The target is antibiotic biosynthesis monooxygenase.

Target sequence: MTSTEGTEGTEGTERTERTEGTERIRVVVYLRAPEDGTEPLERAYREISWVRPDTVPGLLRSELLRDVDRPDEFVLHGEWESLEAYRTWQFGPDHKDNPSALRSFQDRSRGRHYAVYGIASEEV

Starting minibinder sequence: GNVNLDEPISKRDALDVLAEQLKAGKITQHDFMDLEDPRWQDPSMTWGRFFELLEAAIRRKAAQ

Computed backbone of the complex, before any changes:
Amino acid sequence: MTSTEGTEGTEGTERTERTEGTERIRVVVYLRAPEDGTEPLERAYREISWVRPDTVPGLLRSELLRDVDRPDEFVLHGEWESLEAYRTWQFGPDHKDNPSALRSFQDRSRGRHYAVYGIASEEV
Amino acid sequence: GNVNLDEPISKRDALDVLAEQLKAGKITQHDFMDLEDPRWQDPSMTWGRFFELLEAAIRRKAAQ
Repeated sequence: MTSTEGTEGTEGTERTERTEGTERIRVVVYLRAPEDGTEPLERAYREISWVRPDTVPGLLRSELLRDVDRPDEFVLHGEWESLEAYRTWQFGPDHKDNPSALRSFQDRSRGRHYAVYGIASEEV
Repeated sequence: GNVNLDEPISKRDALDVLAEQLKAGKITQHDFMDLEDPRWQDPSMTWGRFFELLEAAIRRKAAQ
């Protein structure tokens, strides 16, 4: 952390002006289940390493979302503490040497099968 | 470097090359995404073709 703003006596609340290159991010992966069932996709999700916050540095949360109207369409939503943390994993040996078990379920019908967003604004 | 341009490129090798370019700001996130699994849509993707696509991506970023 760089220098803090403000004076002595600010009540225990740390203020961060901005966090360039360290902003929290969201990764969204578009997936589609085979016609014969969703279980293979759901099983693959449970088995991939990057859905486990307790073992993946910087991964804060992972969710497998199912479209409420289209039961074969899923989204894997990952919450990462920073783009740097995500890219450390993405370019690390656990990912580079191990193709994702979800690769065959990637839905490229929108063009790219995933997206990476920074947090532009947040209400807490 | 020491690659046969007619040989297939693996995902691992593509990621090694692309990571350097992305970290250096030489390509966009979107162009990285288009190149990171080079044989997904083109099982015959070679090193030579991959480098052509990468060069184009670098030129696009430089033109922004």

All structures and binding effects described here are computed, and none is measured.

## Step 1: W40Y

Scoring of W40Y against the target places it about level with the starting design in predicted binding. In binder helix 2, W40 rests against target R103 and R108, while the smaller tyrosine keeps only R108. Binder H30 also loses a backbone hydrogen bond to target R112. These losses appear to cost little, and the starting design remains the current lead.

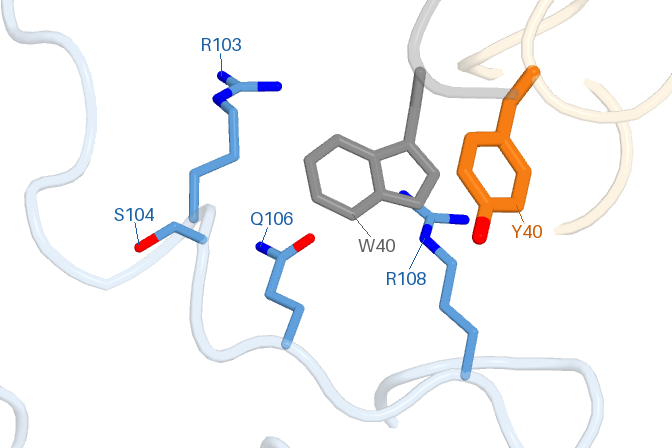
W40Y near target R103, S104, Q106 and R108, with the old side chain gray, the new one orange and target residues blue. Throughout, dashed lines are the polar contacts of just the one model drawn; the text follows the consensus of the predictions, so the two can differ.

## Step 2: Q29T+E36F+R39L

Introduced into this binder, Q29T+E36F+R39L is a large setback for predicted binding. In the current lead, Q29 hydrogen-bonds to target R87, E36 lies against target Y114 and hydrogen-bonds to it, and R39 has no stable contact. The variant cannot be placed reliably on the target. Loss of the polar contacts is a plausible cause, but no single mutation can be blamed.

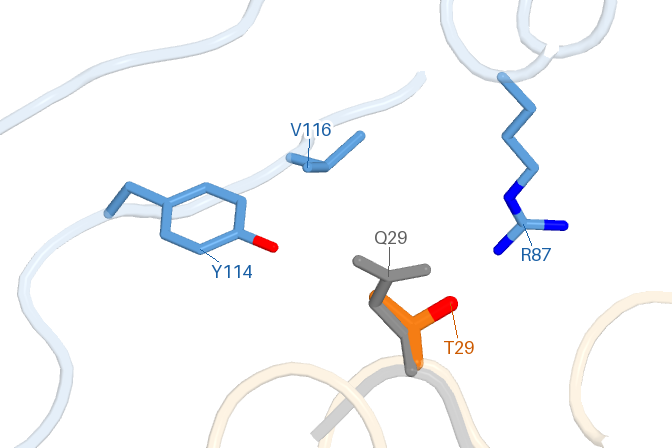
Q29T overlaid on the earlier pose, with target R87, Y114 and V116.

## Step 3: R12K+A19R+W40Y

According to the structural model, R12K+A19R+W40Y decreases binding to the target. In binder helix 1, R12 forms a salt bridge with target D97, and A19 sits against target F91, where a long, charged arginine may fit poorly. The variant's binding mode is uncertain. Since W40Y alone is roughly neutral, suspicion falls on the helix 1 mutations.

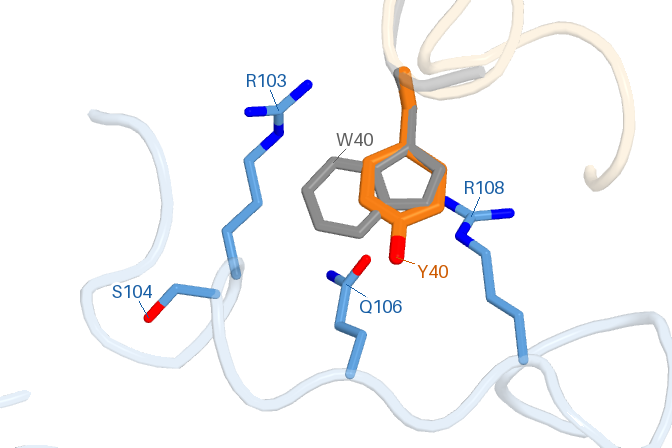
W40Y from this variant, superimposed on the earlier pose beside target R103, S104, Q106 and R108.

## Step 4: D37R

Computed scoring places D37R below the current lead. D37, in binder helix 2, forms a salt bridge with target R103, and the variant has no dependable pose. Reversing the charge probably replaces attraction with repulsion on a target surface rich in arginine.

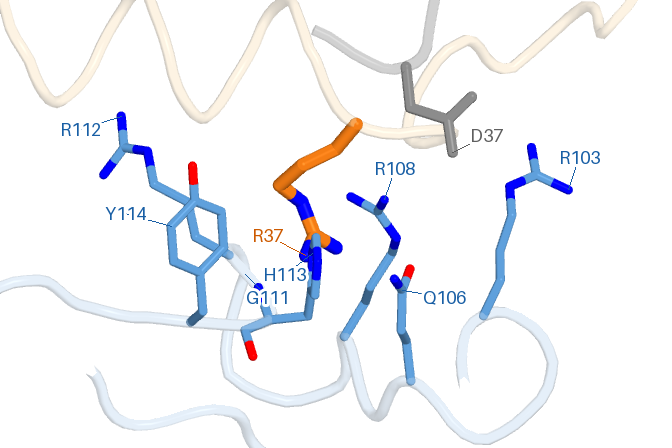
D37R overlaid on the earlier pose, with target residues including R103, R108, R112 and H113.

## Step 5: E36W

Introduced alone, E36W is predicted to be a major setback for binding. The binder's glutamate both touches and hydrogen-bonds to target Y114, whereas the tryptophan variant yields no well-defined complex. Despite the aromatic neighbor, this site seems unsuited to a large ring, whether because of its bulk or the missing carboxylate.

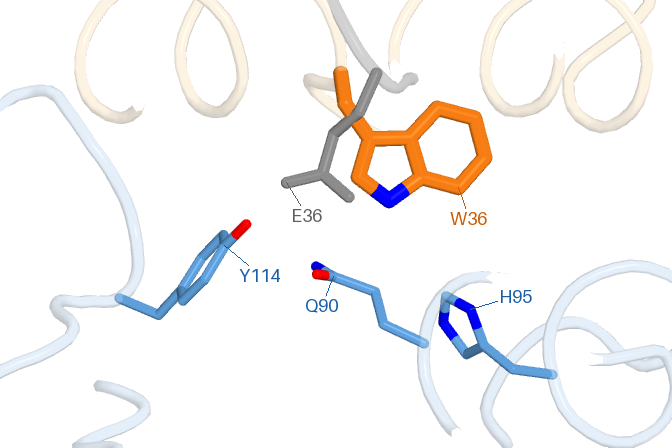
E36W set into the earlier pose near target Q90, H95 and Y114.

## Step 6: R12A

In the structural model, R12A leaves binding essentially unaffected. Binder R12 pairs with target D97 but also lies near the positive charge of target K96, and alanine makes no lasting contact. The lost attraction and the relieved repulsion may roughly cancel. The mutation is not carried forward.

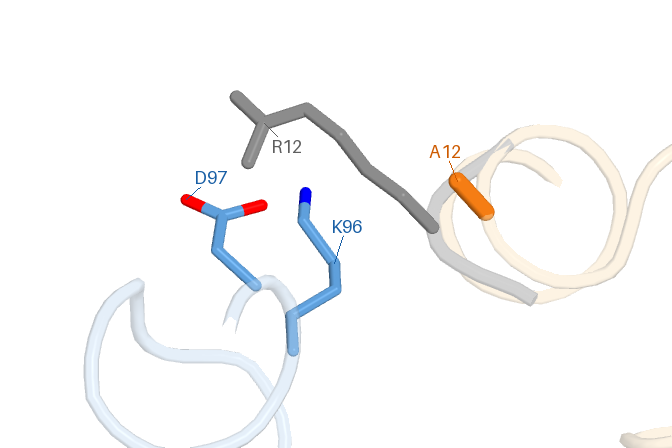
R12A beside target K96 and D97.

## Step 7: K11L+D34E+E36L

Scoring of K11L+D34E+E36L puts its predicted binding far below that of the current lead. Before mutation, binder K11 only grazes target H95, D34 forms a salt bridge with target R112, and E36 engages target Y114. The new contacts cannot be assigned with confidence. The result fits a need for glutamate at position 36, although the other mutations may contribute.

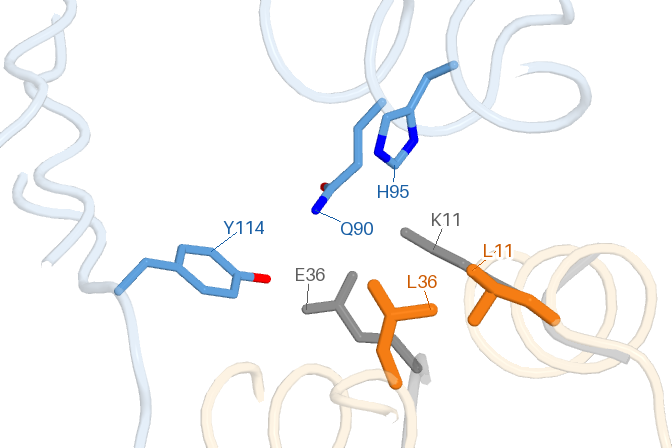
E36L and K11L overlaid on the earlier pose, with target Q90, H95 and Y114.

## Step 8: R12K

Introduced into this binder, R12K is a setback for modelled binding. Lysine retains the charge with which binder R12 pairs with target D97, yet the variant has no reliable placement. The contacts do not explain why lysine is harmful where alanine is tolerated. This mutation could account for some of the decline in step 3.

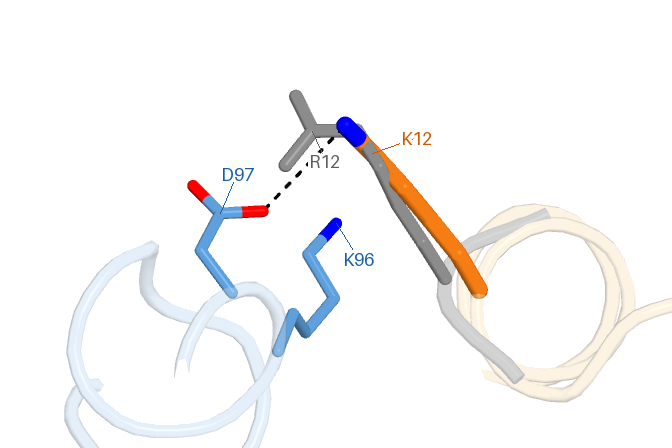
R12K next to target K96 and D97.

## Step 9: K11R+F32Y+W40Y

According to the structural model, K11R+F32Y+W40Y greatly increases binding, and the variant becomes the current lead. Where binder K11 scarcely reaches target H95, R11 hydrogen-bonds to that residue and to the backbone of target H95 and K96, and rests on target P99. Arginine's guanidinium group is well suited to donating several hydrogen bonds at once. Binder Y32 retains the phenylalanine's packing against target Q90 and F91. Binder Y40 keeps target R103 but exchanges R108 for S104, hydrogen-bonding to its backbone.

The pose also shifts. Binder L15 gains contact with target H95, and binder Q29 with target Q90 and V116. Target R112 loses its backbone hydrogen bond with binder H30, its packing with M33 and its salt bridge with D34. The R11 network is a plausible source of the gain, but this step does not separate the three mutations.

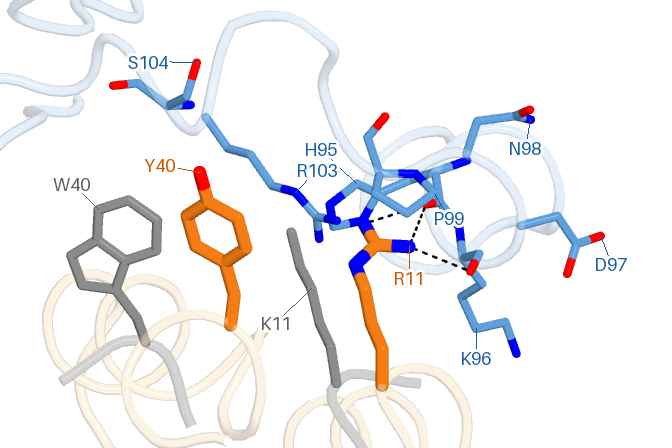
K11R and W40Y with target H95 through P99, R103 and S104.

## Step 10: Q29W

Computed scoring places Q29W far below the current lead. Q29, in binder helix 2, now hydrogen-bonds to target R87 and Q90 and lies against target V116. With tryptophan there, no clear binding mode emerges. The indole probably cannot reproduce the bonding of an amide, which acts as both donor and acceptor, and it may also crowd the site.

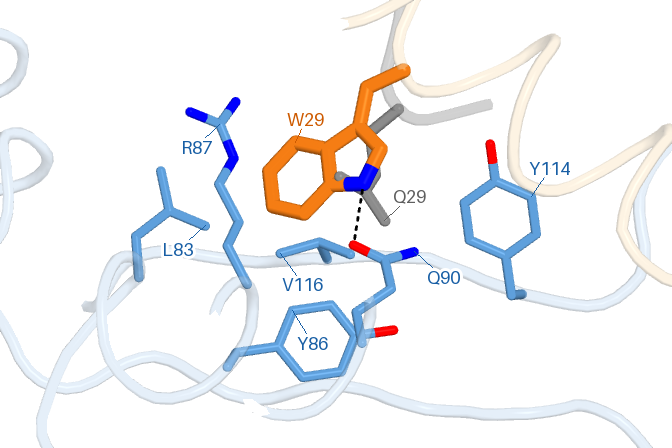
Q29W among target residues including R87, Q90, Y114 and V116.

## Step 11: Y40S

Introduced into the current lead, Y40S is a predicted setback for binding. Serine retains neither the tyrosine's packing against target R103 and S104 nor its hydrogen bond to the S104 backbone. Binder H30 trades a hydrogen bond to target R112 for contact with Y114, and binder D34 gains bonds to both. These changes apparently do not compensate for a side chain too short to reach the target.

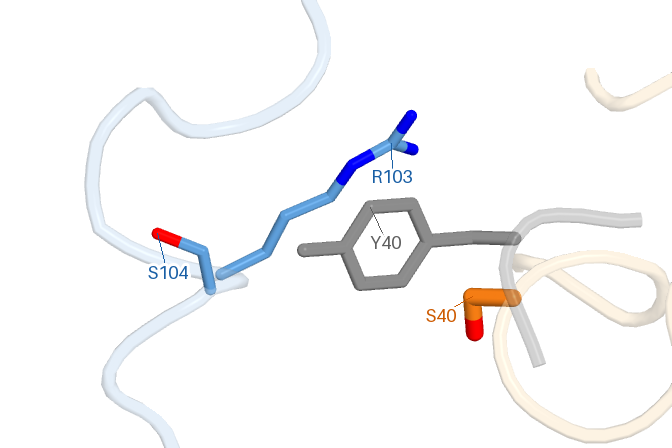
Y40S beside target R103 and S104.

## Step 12: R12E+D16K+Q41F

The model indicates that R12E+D16K+Q41F sharply decreases binding. Binder R12 and D16 form complementary salt bridges with target D97 and K96, respectively, while binder Q41 leans on target R108. The variant's position on the target is unresolved. In the old pose, both reversals would bring like charges together, a likely penalty that cannot be separated from the effect of Q41F.

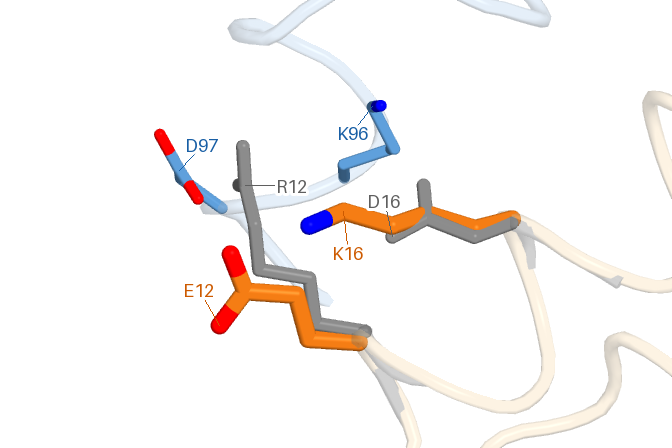
R12E and D16K superimposed on the earlier pose, with target K96 and D97.

## Step 13: H30N+M33D+Y40F

Scoring of H30N+M33D+Y40F leaves it far below the current lead in predicted binding. In the lead, H30 contacts target R112, M33 lies against target Y114 with a backbone hydrogen bond, and Y40 bonds to the backbone of target S104. The variant gives no trustworthy pose. Placing a charge at the methionine's packing site may be costly, though the histidine ring and tyrosine hydroxyl are removed at the same time.

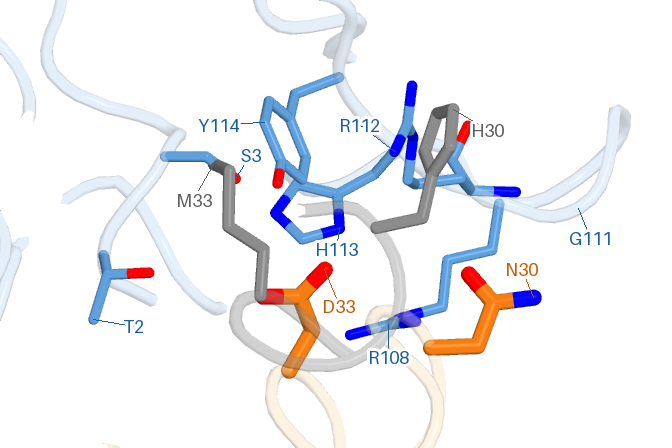
M33D and H30N with target residues including R108, R112, H113 and Y114.

## Step 14: R11L+D34R+Y40D

Introduced together, R11L+D34R+Y40D is a severe setback for expected binding. Leucine cannot make the side-chain hydrogen bonds of binder R11 to target H95 and K96, and aspartate lacks the ring that binder Y40 sets against target R103. Binder D34 only brushes target R108, H113 and Y114, but arginine there adds positive charge near a basic surface. With the variant's pose undetermined, any of these could contribute.

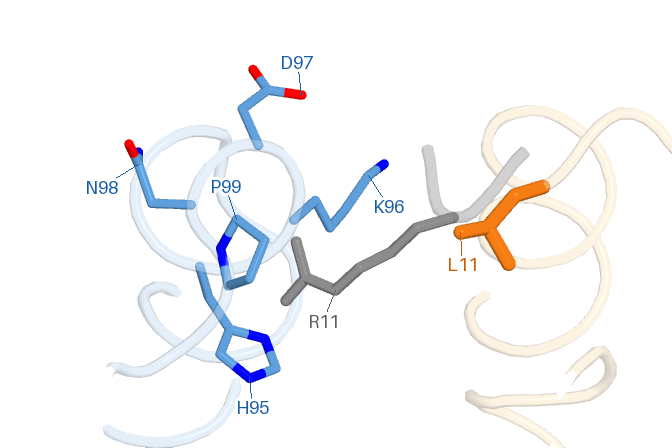
R11L alongside target H95 through P99.

## Step 15: E36R

According to the structural model, E36R strongly decreases binding. In the current lead, E36 hydrogen-bonds to target H95, and the arginine variant cannot be positioned with confidence. Aromatic, aliphatic and basic replacements all fare poorly, alone or in combination, which suggests that the size and negative charge of glutamate suit this site.

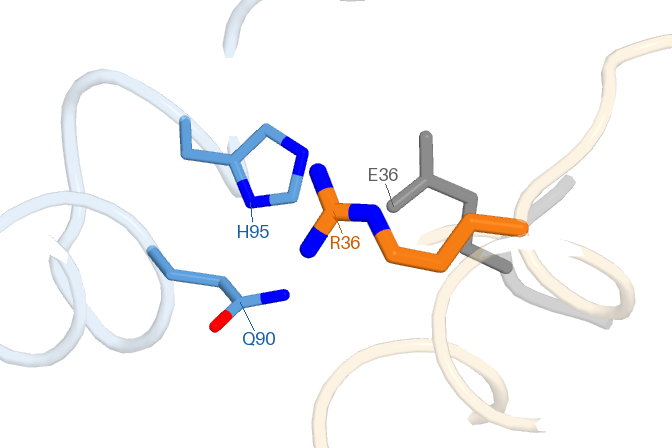
E36R overlaid on the earlier pose near target Q90 and H95.

## Step 16: P38A

Computed scoring places P38A far above the current lead, and the mutation is carried forward. Neither proline nor alanine at this binder position makes a persistent target contact, so the effect appears indirect. Binder D34 gains hydrogen bonds to target Y114, including a backbone bond, and binder E36 settles against target R103. Meanwhile, binder L15 loses contact with target H95, and binder Y40 with target S104.

Proline lacks the backbone NH used in helical hydrogen bonding. Replacing it with helix-favoring alanine may let helix 2 present the neighboring side chains more favorably.

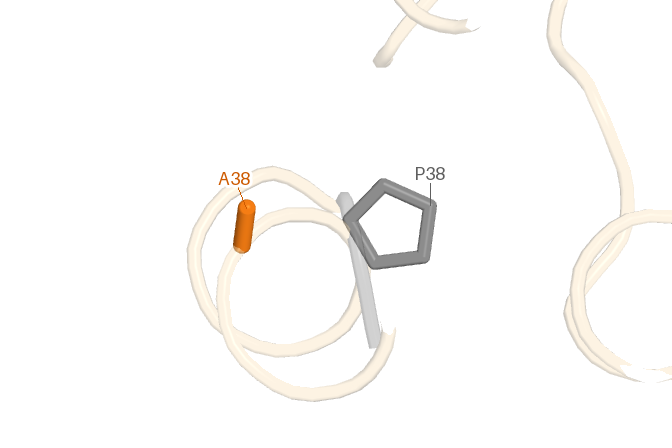
P38A, with no target residue near enough to be shown.

## Step 17: R11S+L22Y+Q29L

Introduced into the new lead, R11S+L22Y+Q29L is a large setback for predicted binding. Binder S11 loses the arginine's contacts with target H95, K96 and P99. Binder L29 still touches target V116 but gives up the hydrogen bonds to R87 and Q90, whereas binder Y22 keeps its packing against target R87 and F91 and adds a hydrogen bond to R87.

Elsewhere, binder Y32, M33 and D34 lose hydrogen bonds involving backbone atoms, while H30 and D34 gain other contacts. The lost polar interactions probably outweigh the additions, though each mutation's share is unknown.

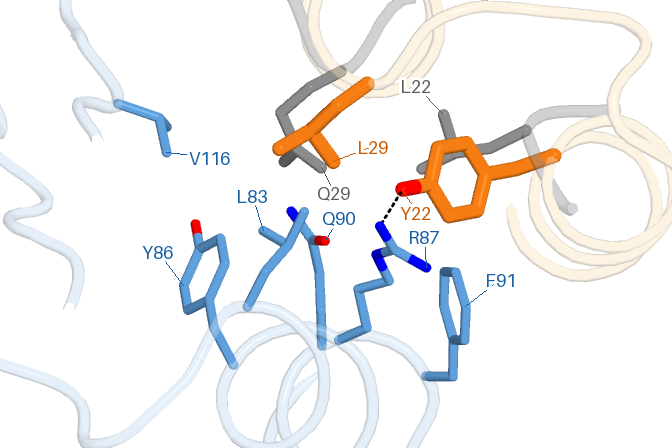
Q29L and L22Y with target residues including R87, Q90, F91 and V116.

## Step 18: R11D

In the structural model, R11D greatly decreases binding. The arginine's network with target H95, K96 and P99 gives way to glancing contact with K96 and R103. Binder E36 and D37 also lose interactions with target R103, and new contacts by binder L15, H30 and D34 do not make up the difference. Arginine's reach and hydrogen bonding seem to matter more than its unfavorable proximity to target R103.

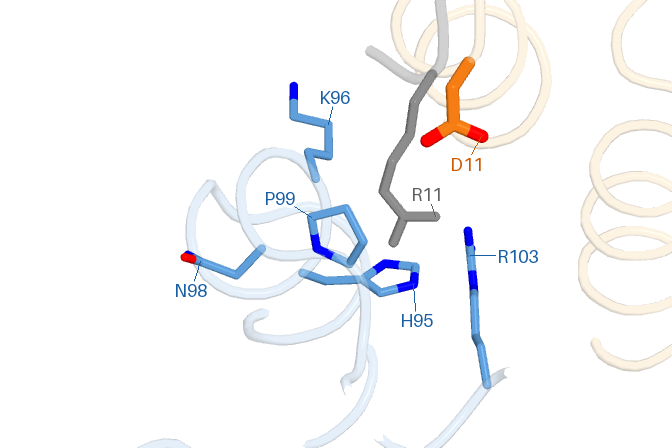
R11D near target H95, K96, N98, P99 and R103.

## Step 19: Y32L

Scoring of Y32L puts its predicted binding far below that of the current lead. Binder Y32 lies against target Q90 and F91 and hydrogen-bonds to the Q90 backbone, while leucine keeps only F91. Binder L15 and M33 gain some packing, but K23 loses contact with target F91, and binder Q29 and M33 lose hydrogen bonds to target Q90 and Y114, respectively. The tyrosine appears both to hold the target helix and to help position neighboring contacts.

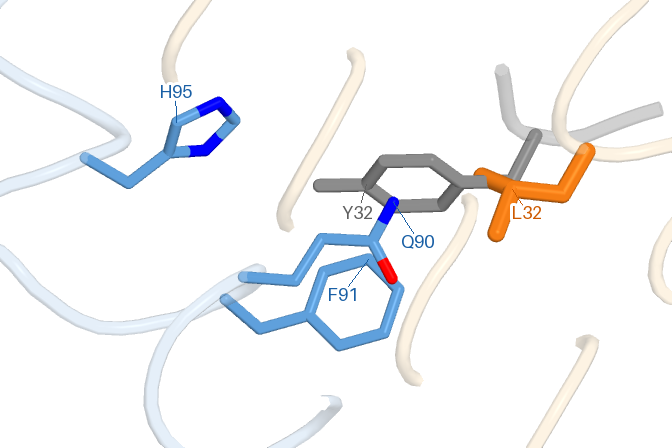
Y32L beside target Q90, F91 and H95.

## Final design and target preferences

The best design carries K11R+F32Y+P38A+W40Y, from steps 9 and 16. Its predicted binding is far better than that of the starting design, and its interface is modelled with confidence.

Final sequence: GNVNLDEPISRRDALDVLAEQLKAGKITQHDYMDLEDARYQDPSMTWGRFFELLEAAIRRKAAQ

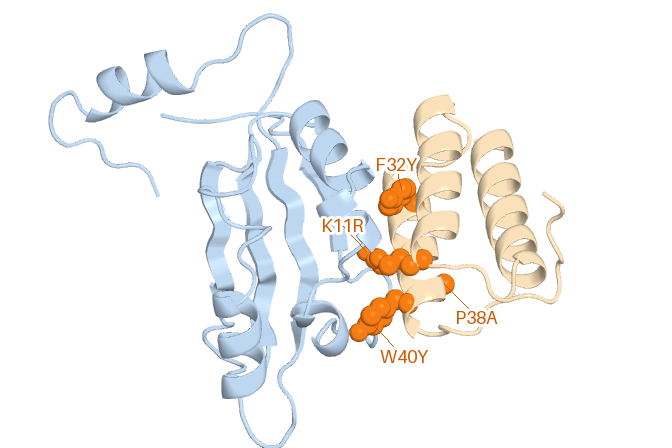
The final complex, with the target pale blue, the binder pale orange and side chains that differ from the start shown as orange spheres.

On binder helix 1, the predictions favor arginine at position 11, long enough to hydrogen-bond to the backbone of target H95 and K96. Binder L15 and the acidic D16 meet target K96, while binder A19, L22 and K23 supply packing around target F91, although none of these is tested alone. The salt bridge from binder R12 appears dispensable, since alanine is tolerated, but lysine there is disfavored.

On binder helix 2, the predictions favor a glutamine amide at 29 for target R87 and Q90, tyrosine at 32 for target Q90 and F91, and acidic side chains at 36 and 37 facing target H95, R103 and R108. An aromatic ring at binder position 40 suits target R103, and methionine at 33 appears to suit target Y114 and V116, on less direct evidence. Alanine is preferred to proline at binder position 38, even without a direct contact.

In the binder, the predictions argue against positive charge at 36 or 37, tryptophan at 29 or 36, aspartate at 11, and smaller nonaromatic residues at 32 or 40. Overall, they favor a regular helix that presents acids to the target's arginines, with hydrogen-bonding side chains that reach its exposed backbone.